# Side-chain substitutions at a minibinder–arylsulfatase interface

The target was an arylsulfatase from Gammaproteobacteria.

Target sequence: MTKVALIHAVDIAIEPIKRAFENEWPEAETLHLWDQALSVERAKTASLTPFLFQRVESLYQLALESGVDAVMFTCSAFGEAIEKLAQHSEIPVLKPNQAMFEQAIELNRPIAMLGTFEPAMQGMVEEFYQLAGESAELVTLCAPEARVALNQGDADTHNQQLLKKAEPLDEIDVLMLAHFSSSIAKSLIEQETHKTVLSSPECAVRYLKRVLCS

Starting minibinder sequence: NDFLERIADLIDQGKLREAFEVMLAYYDELKAEYRNTTDPKEKAALKKEIDDLYKRAGFVEEAFNN

This is the structural model for those sequences.
């Protein structure tokens, strides 16, 4: 039985990744580790601190003690620390958006990234260009009204605001949803635009299944 | 100032969504001040503060919404 550890900084990331495993790889055993100190301490600083690097390492070691075959972090705010682990890990260590970006690059079609708050996308855009190369072309779009709607529990308005941004993108074939919480909009946008829509939870689970079950 | 104290207090309480909304309000106020400032030194200092707040707000939002 393949076992995957999922390390969370925030509890809202748990349900999207659980759904992705249920839909794409129900045979996998999952172990969830949630450490609220990651999010609280991250919010206090513009840069990763020695404390945060050590905290990420400690959570990784706890996951290893459970005998997992892979580790995935669901918060991208710790990318440098996760990359450091991945360099020395004997099992896969995955950043939250890595598989989605790799899938988008492999498709080699015109790409947009659609988010709900531009500053939260900045690190994701940087990560994408590090993987794709600086000559790659990425259209970046933001629907702040979708963020407002989702914060109020209005998923229908959230999805419609994202769709509104996606509809006029005639020259874009592949659309990446920047946030885990936006993955609920995938089906609507695909139905209405016929674009390929990628979400990080789904792409990560598909990737891990391929690598661990091949 | 009152914004920065409120933001710090909310973060210490783990109220990241509320801290984010205060950061957005402060960001808007700083942008308005930047537009109304003509002294190059003051304008550069405001730009740095705006850029730092913007980056920090992005990480806070990611921490509760990612």
């Amino acid at each position: 039985m393949t076992k995957v550890a999922l390390i969370h900084a925030v509890d809202i990331a748990i349900e999207p990744i659980k759904r992705a495993f249920e839909n794409e790889w129900p045979e996998a055993e999952t172990l969830h580790l949630w450490d609220q100190a990651l999010s609280v301490e991250r919010a206090k600083t513009a840069s990763l601190t020695p404390f945060l690097f050590q905290r990420v390492e400690s959570l990784y070691q706890l996951a290893l003690e459970s005998g997992v075959d892979a580790v995935m972090f669901t918060c991208s705010a710790f990318g440098e620390a996760i990359e450091k682990l991945a360099q020395h890990s004997e099992i896969p260590v995955l950043k939250p958006n890595q598989a989605m970006f790799e899938q988008a690059i492999e498709l080699n079609r015109p790409i947009a990234m659609l988010g709900t708050f531009e500053p939260a996308m900045q690190g994701m855009v940087e990560e994408f260009y590090q993987l794709a190369g600086e000559s790659a072309e990425l259209v970046t779009l933001c629907a702040p009204e979708a963020r407002v709607a989702l914060n109020q529990g209005d998923a229908d308005t959230h999805n419609q605001q994202l769709l509104k941004k996606a509809e006029p993108l005639d020259e874009i074939d592949v659309l990446m949803l920047a946030h885990f919480s936006s993955s609920i909009a995938k089906s609507l946008i695909e139905q209405e635009t016929h674009k390929t829509v990628l979400s990080s939870p789904e792409c990560a689970v598909r990737y891990l299944k391929r690598v661990l079950c091949s | 100032n009152d914004f920065l104290e409120r933001i710090a207090d909310l973060i210490d309480q783990g109220k990241l969504r509320e801290a984010f909304e205060v950061m957005l309000a402060y960001y808007d106020e700083l942008k308005a001040e930047y537009r109304n400032t003509t002294d190059p030194k003051e304008k550069a200092a405001l730009k740095k503060e705006i850029d730092d707040l913007y980056k920090r707000a992005g990480f806070v939002e990611e921490a509760f919404n990612n």

All structures were predicted, and every binding outcome was inferred from them rather than measured.

## Helix 3 between target A43 and F117

The first mutant, carrying R56Q and V60L in binder helix 3, was predicted to perform on a par with the starting design. Glutamine kept arginine's hydrogen bond to the backbone of target A43, and leucine packed against A43 as valine had, so both apparently filled the existing roles. The starting design remained the incumbent, the best design so far.

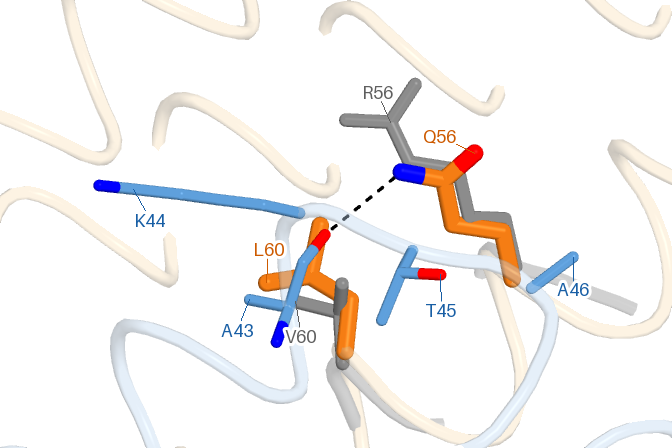
R56Q and V60L near target A43, K44 and T45, with old side chains in gray, new ones in orange and target residues in blue. Only one of the repeated predictions is pictured each time, with dashes for its possible hydrogen bonds; the description keeps to bonds found in a majority of the models.

E61F, also in helix 3, gave a far stronger predicted binder, which became the incumbent. Glutamate had lain against target F117 and R147, whereas phenylalanine met F117 and P119 in a shifted pose. An aromatic ring probably suited this largely nonpolar patch better than a carboxylate, which is costly to remove from water.

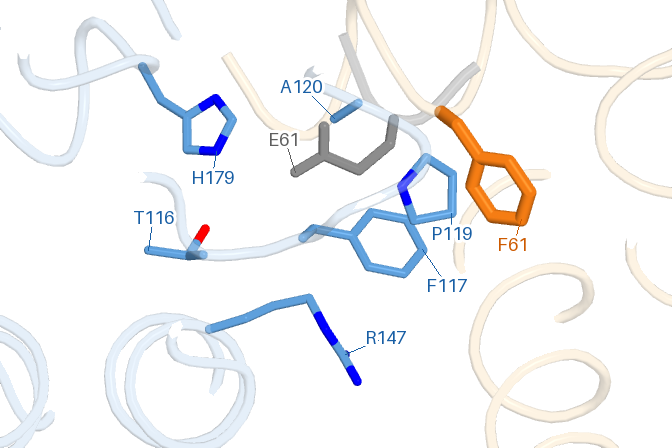
E61F near target F117, P119, A120 and R147.

## Helices 2 and 3 around target S39 and R42

Together, G14Y, R17S, F59N and N66D were a loss for predicted binding. The loop tyrosine reached target Q36 and V40, but serine gave up arginine's salt bridge to target D11. Asparagine replaced much of binder F59's packing with hydrogen bonds, and the terminal aspartate no longer packed against target F180. Lost nonpolar contact may have outweighed the additions, although no substitution was isolated.

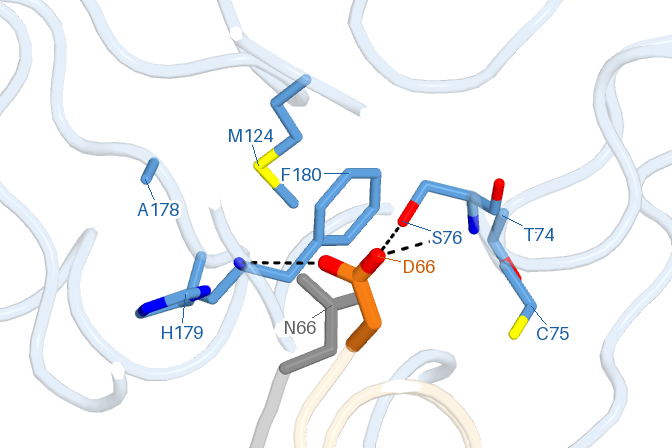
N66D near target T74, S76, H179 and F180.

Our calculations indicated that L16F, in helix 2, disfavored complex formation relative to the incumbent. Leucine had contacted target S39, V40 and A43, and phenylalanine kept only S39 and V40. The pose shifted, and binder R17 lost its salt bridge to target D11, suggesting that this version of the binder accommodated the ring at a cost elsewhere.

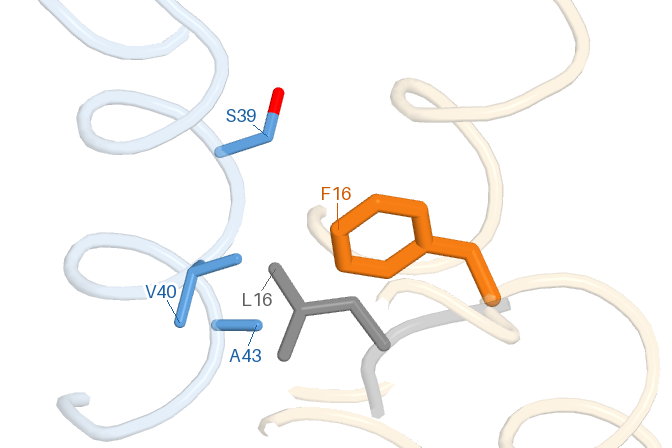
L16F near target S39, V40 and A43.

Carrying D12E in helix 1 and A63F in helix 3, the binder was expected to be weaker than the incumbent. Either acid merely grazed target K44. Phenylalanine reached target V10, S39, R42, C75 and A77, where alanine had made little contact, but binder F59 lost its packing against target S39 and A43. The two rings may have competed for that surface in this pose.

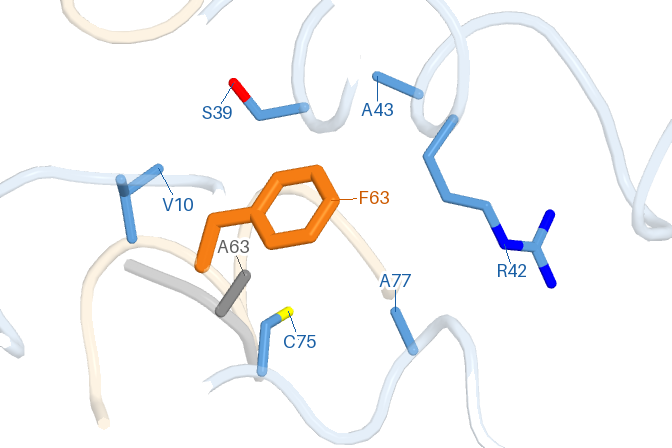
A63F near target V10, S39, R42, C75 and A77.

Helix 3 was next altered by A57M, E62D, A63F and N65M. The modelled grip tightened, and this mutant became the incumbent. Binder M57 gained packing against target F117, while the shorter D62 made only glancing contacts. Binder F63 lay among target V10, S39, R42, C75, A77 and F78. Position 65 exchanged hydrogen bonds to target T116 and H179 for packing against L150 and N151. The pose shifted, letting binder D12 pair with target K44 and binder R17 hydrogen-bond to target N151. Broader nonpolar contact plausibly helped, but the credit belonged to the combination.

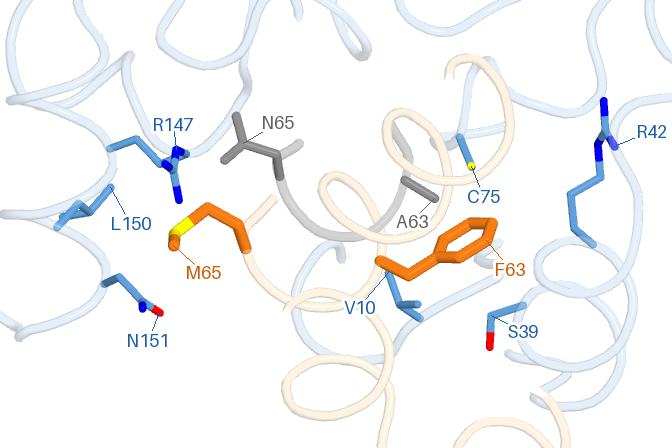
N65M and A63F near target V10, S39, R42, L150 and N151.

The mutant with L16A, R17K, F59H and F61P was predicted to perform far worse than the incumbent. Alanine made no lasting contact, lysine lost the hydrogen bond to target N151, and histidine bonded to target R42 but left A46 and A77. Where binder F61 had covered target F117, A120, R147 and H179, proline retained only F117. Lacking a backbone amide hydrogen, proline may also have disturbed helix 3.

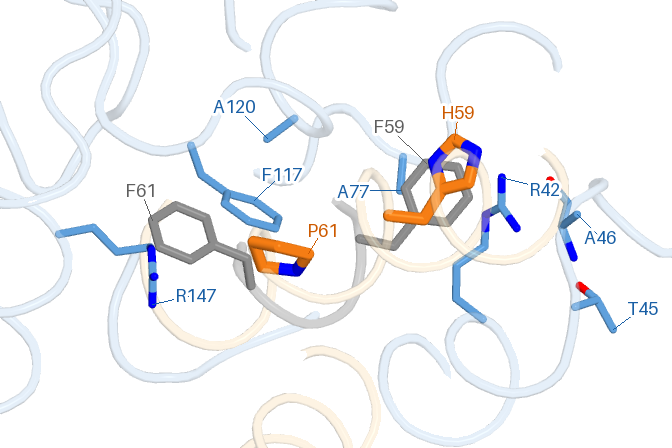
F61P and F59H near target R42, A77, F117 and R147.

Combining L16F with F59V gave a stronger predicted binder, which replaced the incumbent. Binder F16 packed against target S39, V40 and A43, a surface that leucine had only skimmed in this pose. At position 59, valine kept target R42 and A77 while releasing A46, and its smaller size may have suited the neighboring binder F63. Since L16F alone had been unfavorable earlier, either its effect depended on context or F59V supplied the gain.

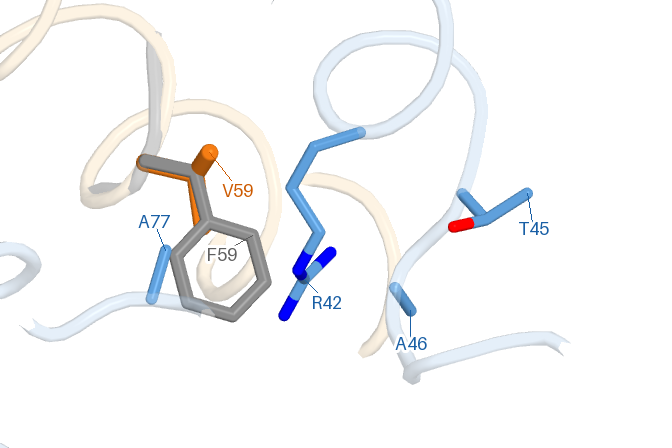
F59V near target R42, T45, A46 and A77.

## The aromatic contacts and the binder's C-terminus

The set F61D, F63L, F64Y and M65P was a large loss for predicted binding. Aspartate formed a salt bridge with target R147 but lost the ring's contact with H179. Leucine no longer reached target V10 or C75, although tyrosine gained V10 and I12. Proline abandoned methionine's contacts with target L150, N151 and S181. The new salt bridge apparently could not offset reduced aromatic packing and a proline in the helix.

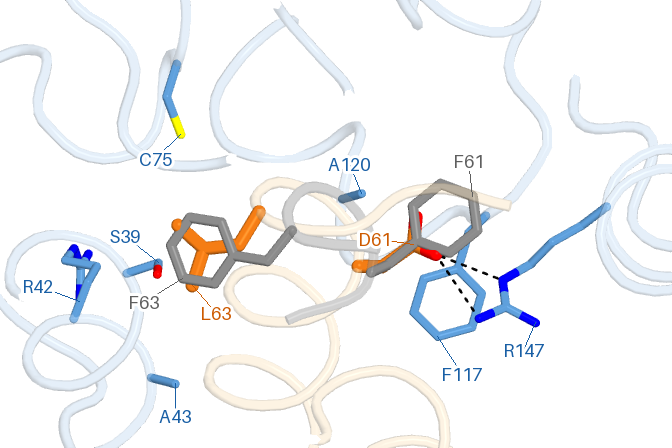
F63L and F61D near target S39, R42, C75, F117 and R147.

In our calculations, I11L, F16V, F20W and R56Y together disfavored complex formation. Binder I11 and F16 had both packed against target V40 and A43, whereas leucine only brushed that helix and valine made no stable contact. Tryptophan preserved packing against target F117 and R147. Tyrosine kept the backbone hydrogen bond to target A43 but lost arginine's packing along K44, T45 and A46. Poorer coverage of this target helix was a likely cause.

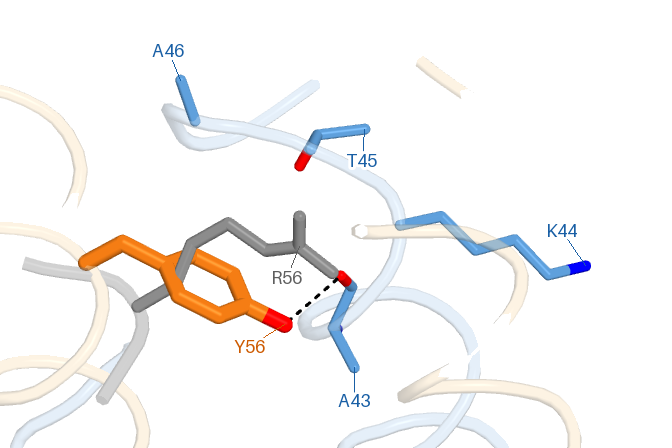
R56Y near target A43, K44, T45 and A46.

With R56A, G58L, D62K and N66D, the binder was expected to be far weaker than the incumbent. Binder R56 had held the target segment from A43 to A46, and binder N66 had rested against target I12, A13 and F180, while positions 58 and 62 had made only marginal contact. The mutant could not be placed reliably on the target, so no new contacts were available to explain the result.

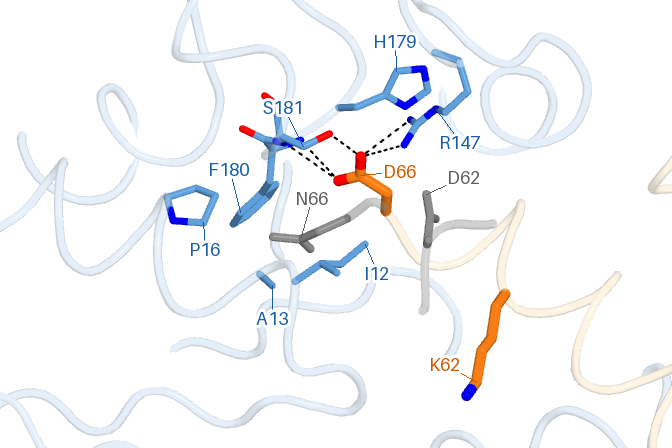
N66D and D62K near target I12, A13, H179, F180 and S181.

Helix 2 was then altered by F16T and F20A, and the modelled grip loosened greatly. Threonine retained target V40 but lost S39 and A43, and alanine gave up the ring's packing against target F117 and R147. Binder F61 also lost target A120 and H179. The two helix 2 rings therefore seemed to support both sides of the interface, although their contributions were not separated.

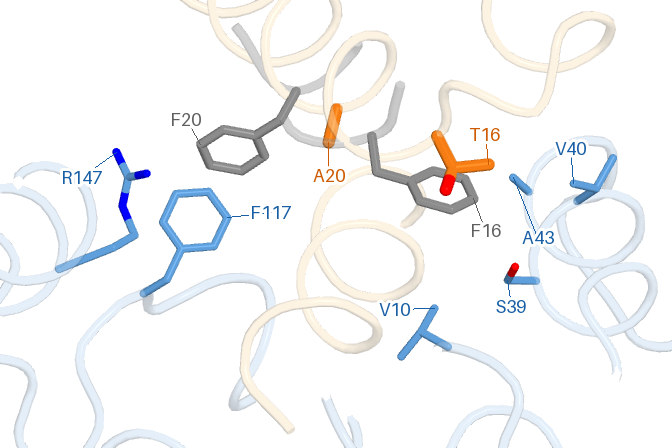
F16T and F20A near target S39, V40, A43, F117 and R147.

Against the target, the F61L mutant was predicted to perform worse than the incumbent. Leucine still packed against target F117 and A120 but did not reach R147 or H179. This single substitution suggested that hydrophobicity alone was not enough at position 61, and that the breadth of the flat ring mattered.

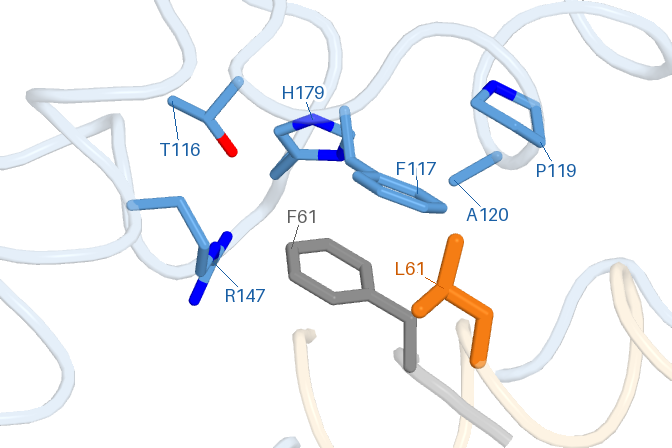
F61L near target F117, A120, R147 and H179.

## Polar contacts and the adjoining packing

R17S with K55W was a large loss for computed binding. Serine, much shorter than arginine, lost the hydrogen bond to target N151. In helix 3, lysine had rested against target A46, whereas tryptophan lay against Q122, G123 and E126. Either the missing bond or the redirected bulk could have been responsible, and reaching new surface brought no net benefit.

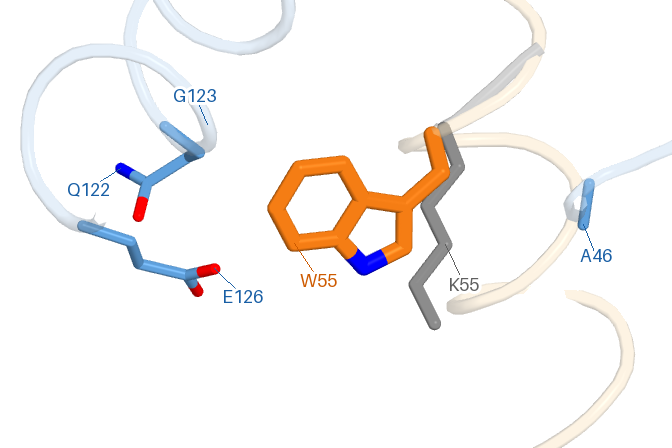
K55W near target A46, Q122, G123 and E126.

Our calculations indicated that D12E with R56Q disfavored complex formation. Glutamate preserved the salt bridge to target K44, and glutamine hydrogen-bonded to the backbone of target A43 and K44. However, neither position 56 nor binder I11 still packed against K44. These small differences did not clearly explain the outcome, particularly as R56Q had been tolerated alongside V60L in the starting design.

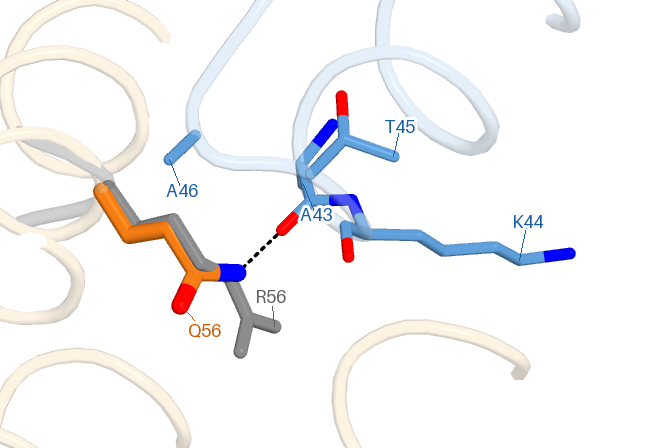
R56Q near target A43, K44, T45 and A46.

Carrying R56Q, D62E, F63L and M65Q, the binder was expected to be weaker than the incumbent. Binder Q56 bonded to the target backbone without arginine's packing, and L63 lost the ring's contacts with target R42 and C75. Binder E62 gained hydrogen bonds to target S76 and A77, as did binder Q65 to target R147 and N151. Because such bonds replace existing ones to water, they may have returned too little to cover the lost packing.

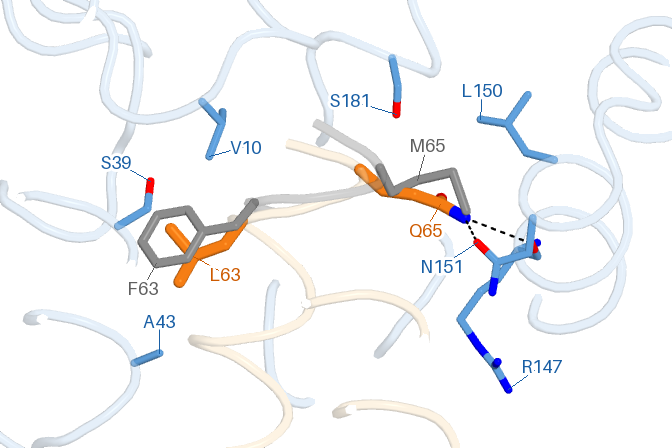
F63L and M65Q near target V10, S39, A43, L150 and N151.

As a variant of the incumbent, the F20S and V59D mutant was a far weaker predicted binder. Serine lost the packing against target F117 and R147, as alanine had. Aspartate exchanged valine's packing against target R42 and A77 for a salt bridge with R42, while binder K55 came close to that like-charged arginine. Loss of the ring, burial of an acid and charge repulsion may all have contributed.

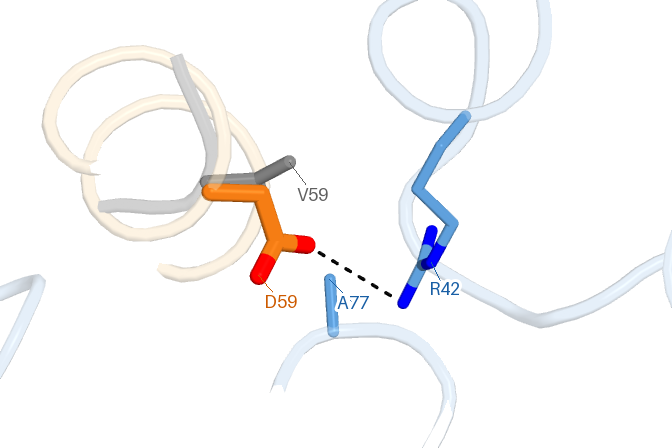
V59D near target R42 and A77.

## The interface as a whole

The best design carried L16F, A57M, F59V, E61F, E62D, A63F and N65M. It was predicted to bind far better than the starting design, and its interface was modelled with confidence.

Final sequence: NDFLERIADLIDQGKFREAFEVMLAYYDELKAEYRNTTDPKEKAALKKEIDDLYKRMGVVFDFFMN

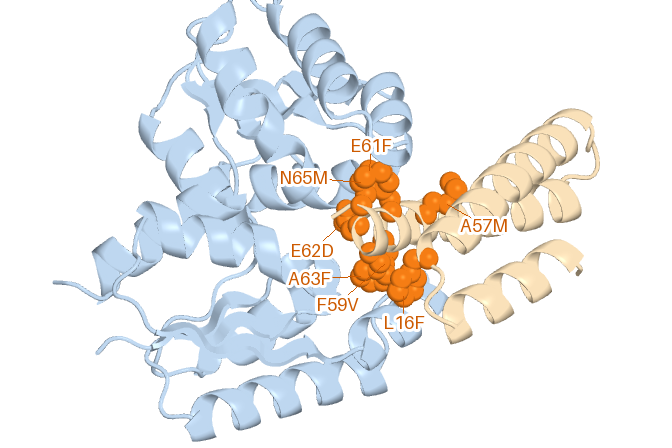
The final complex, with the target in pale blue, the binder in pale orange and side chains that differ from the start as orange spheres.

The predictions favored broad nonpolar packing across two target surfaces. Around target F117 and R147, the clearest preference was for phenylalanine at binder position 61, which outperformed both glutamate and leucine in single substitutions. Binder F20, L24 and M57 completed that patch, with M65 nearby against target L150 and N151. Along the target helix from S39 to K44, the favored combination was binder I11, F16, V59, V60 and F63, although F16 and F63 appeared in improved mutants only with particular accompanying substitutions.

Around this packing, the favored design kept binder D12 paired with target K44, binder R17 bonded to target N151, binder R56 along the backbone of target A43, and binder N66 against target F180 and S181. Mostly on the evidence of combined substitutions, the predictions argued against small side chains at binder positions 16, 17 and 20, polar residues at 59, leucine in place of F63, and proline in helix 3. Added hydrogen bonds or salt bridges generally did not rescue mutants that surrendered established packing.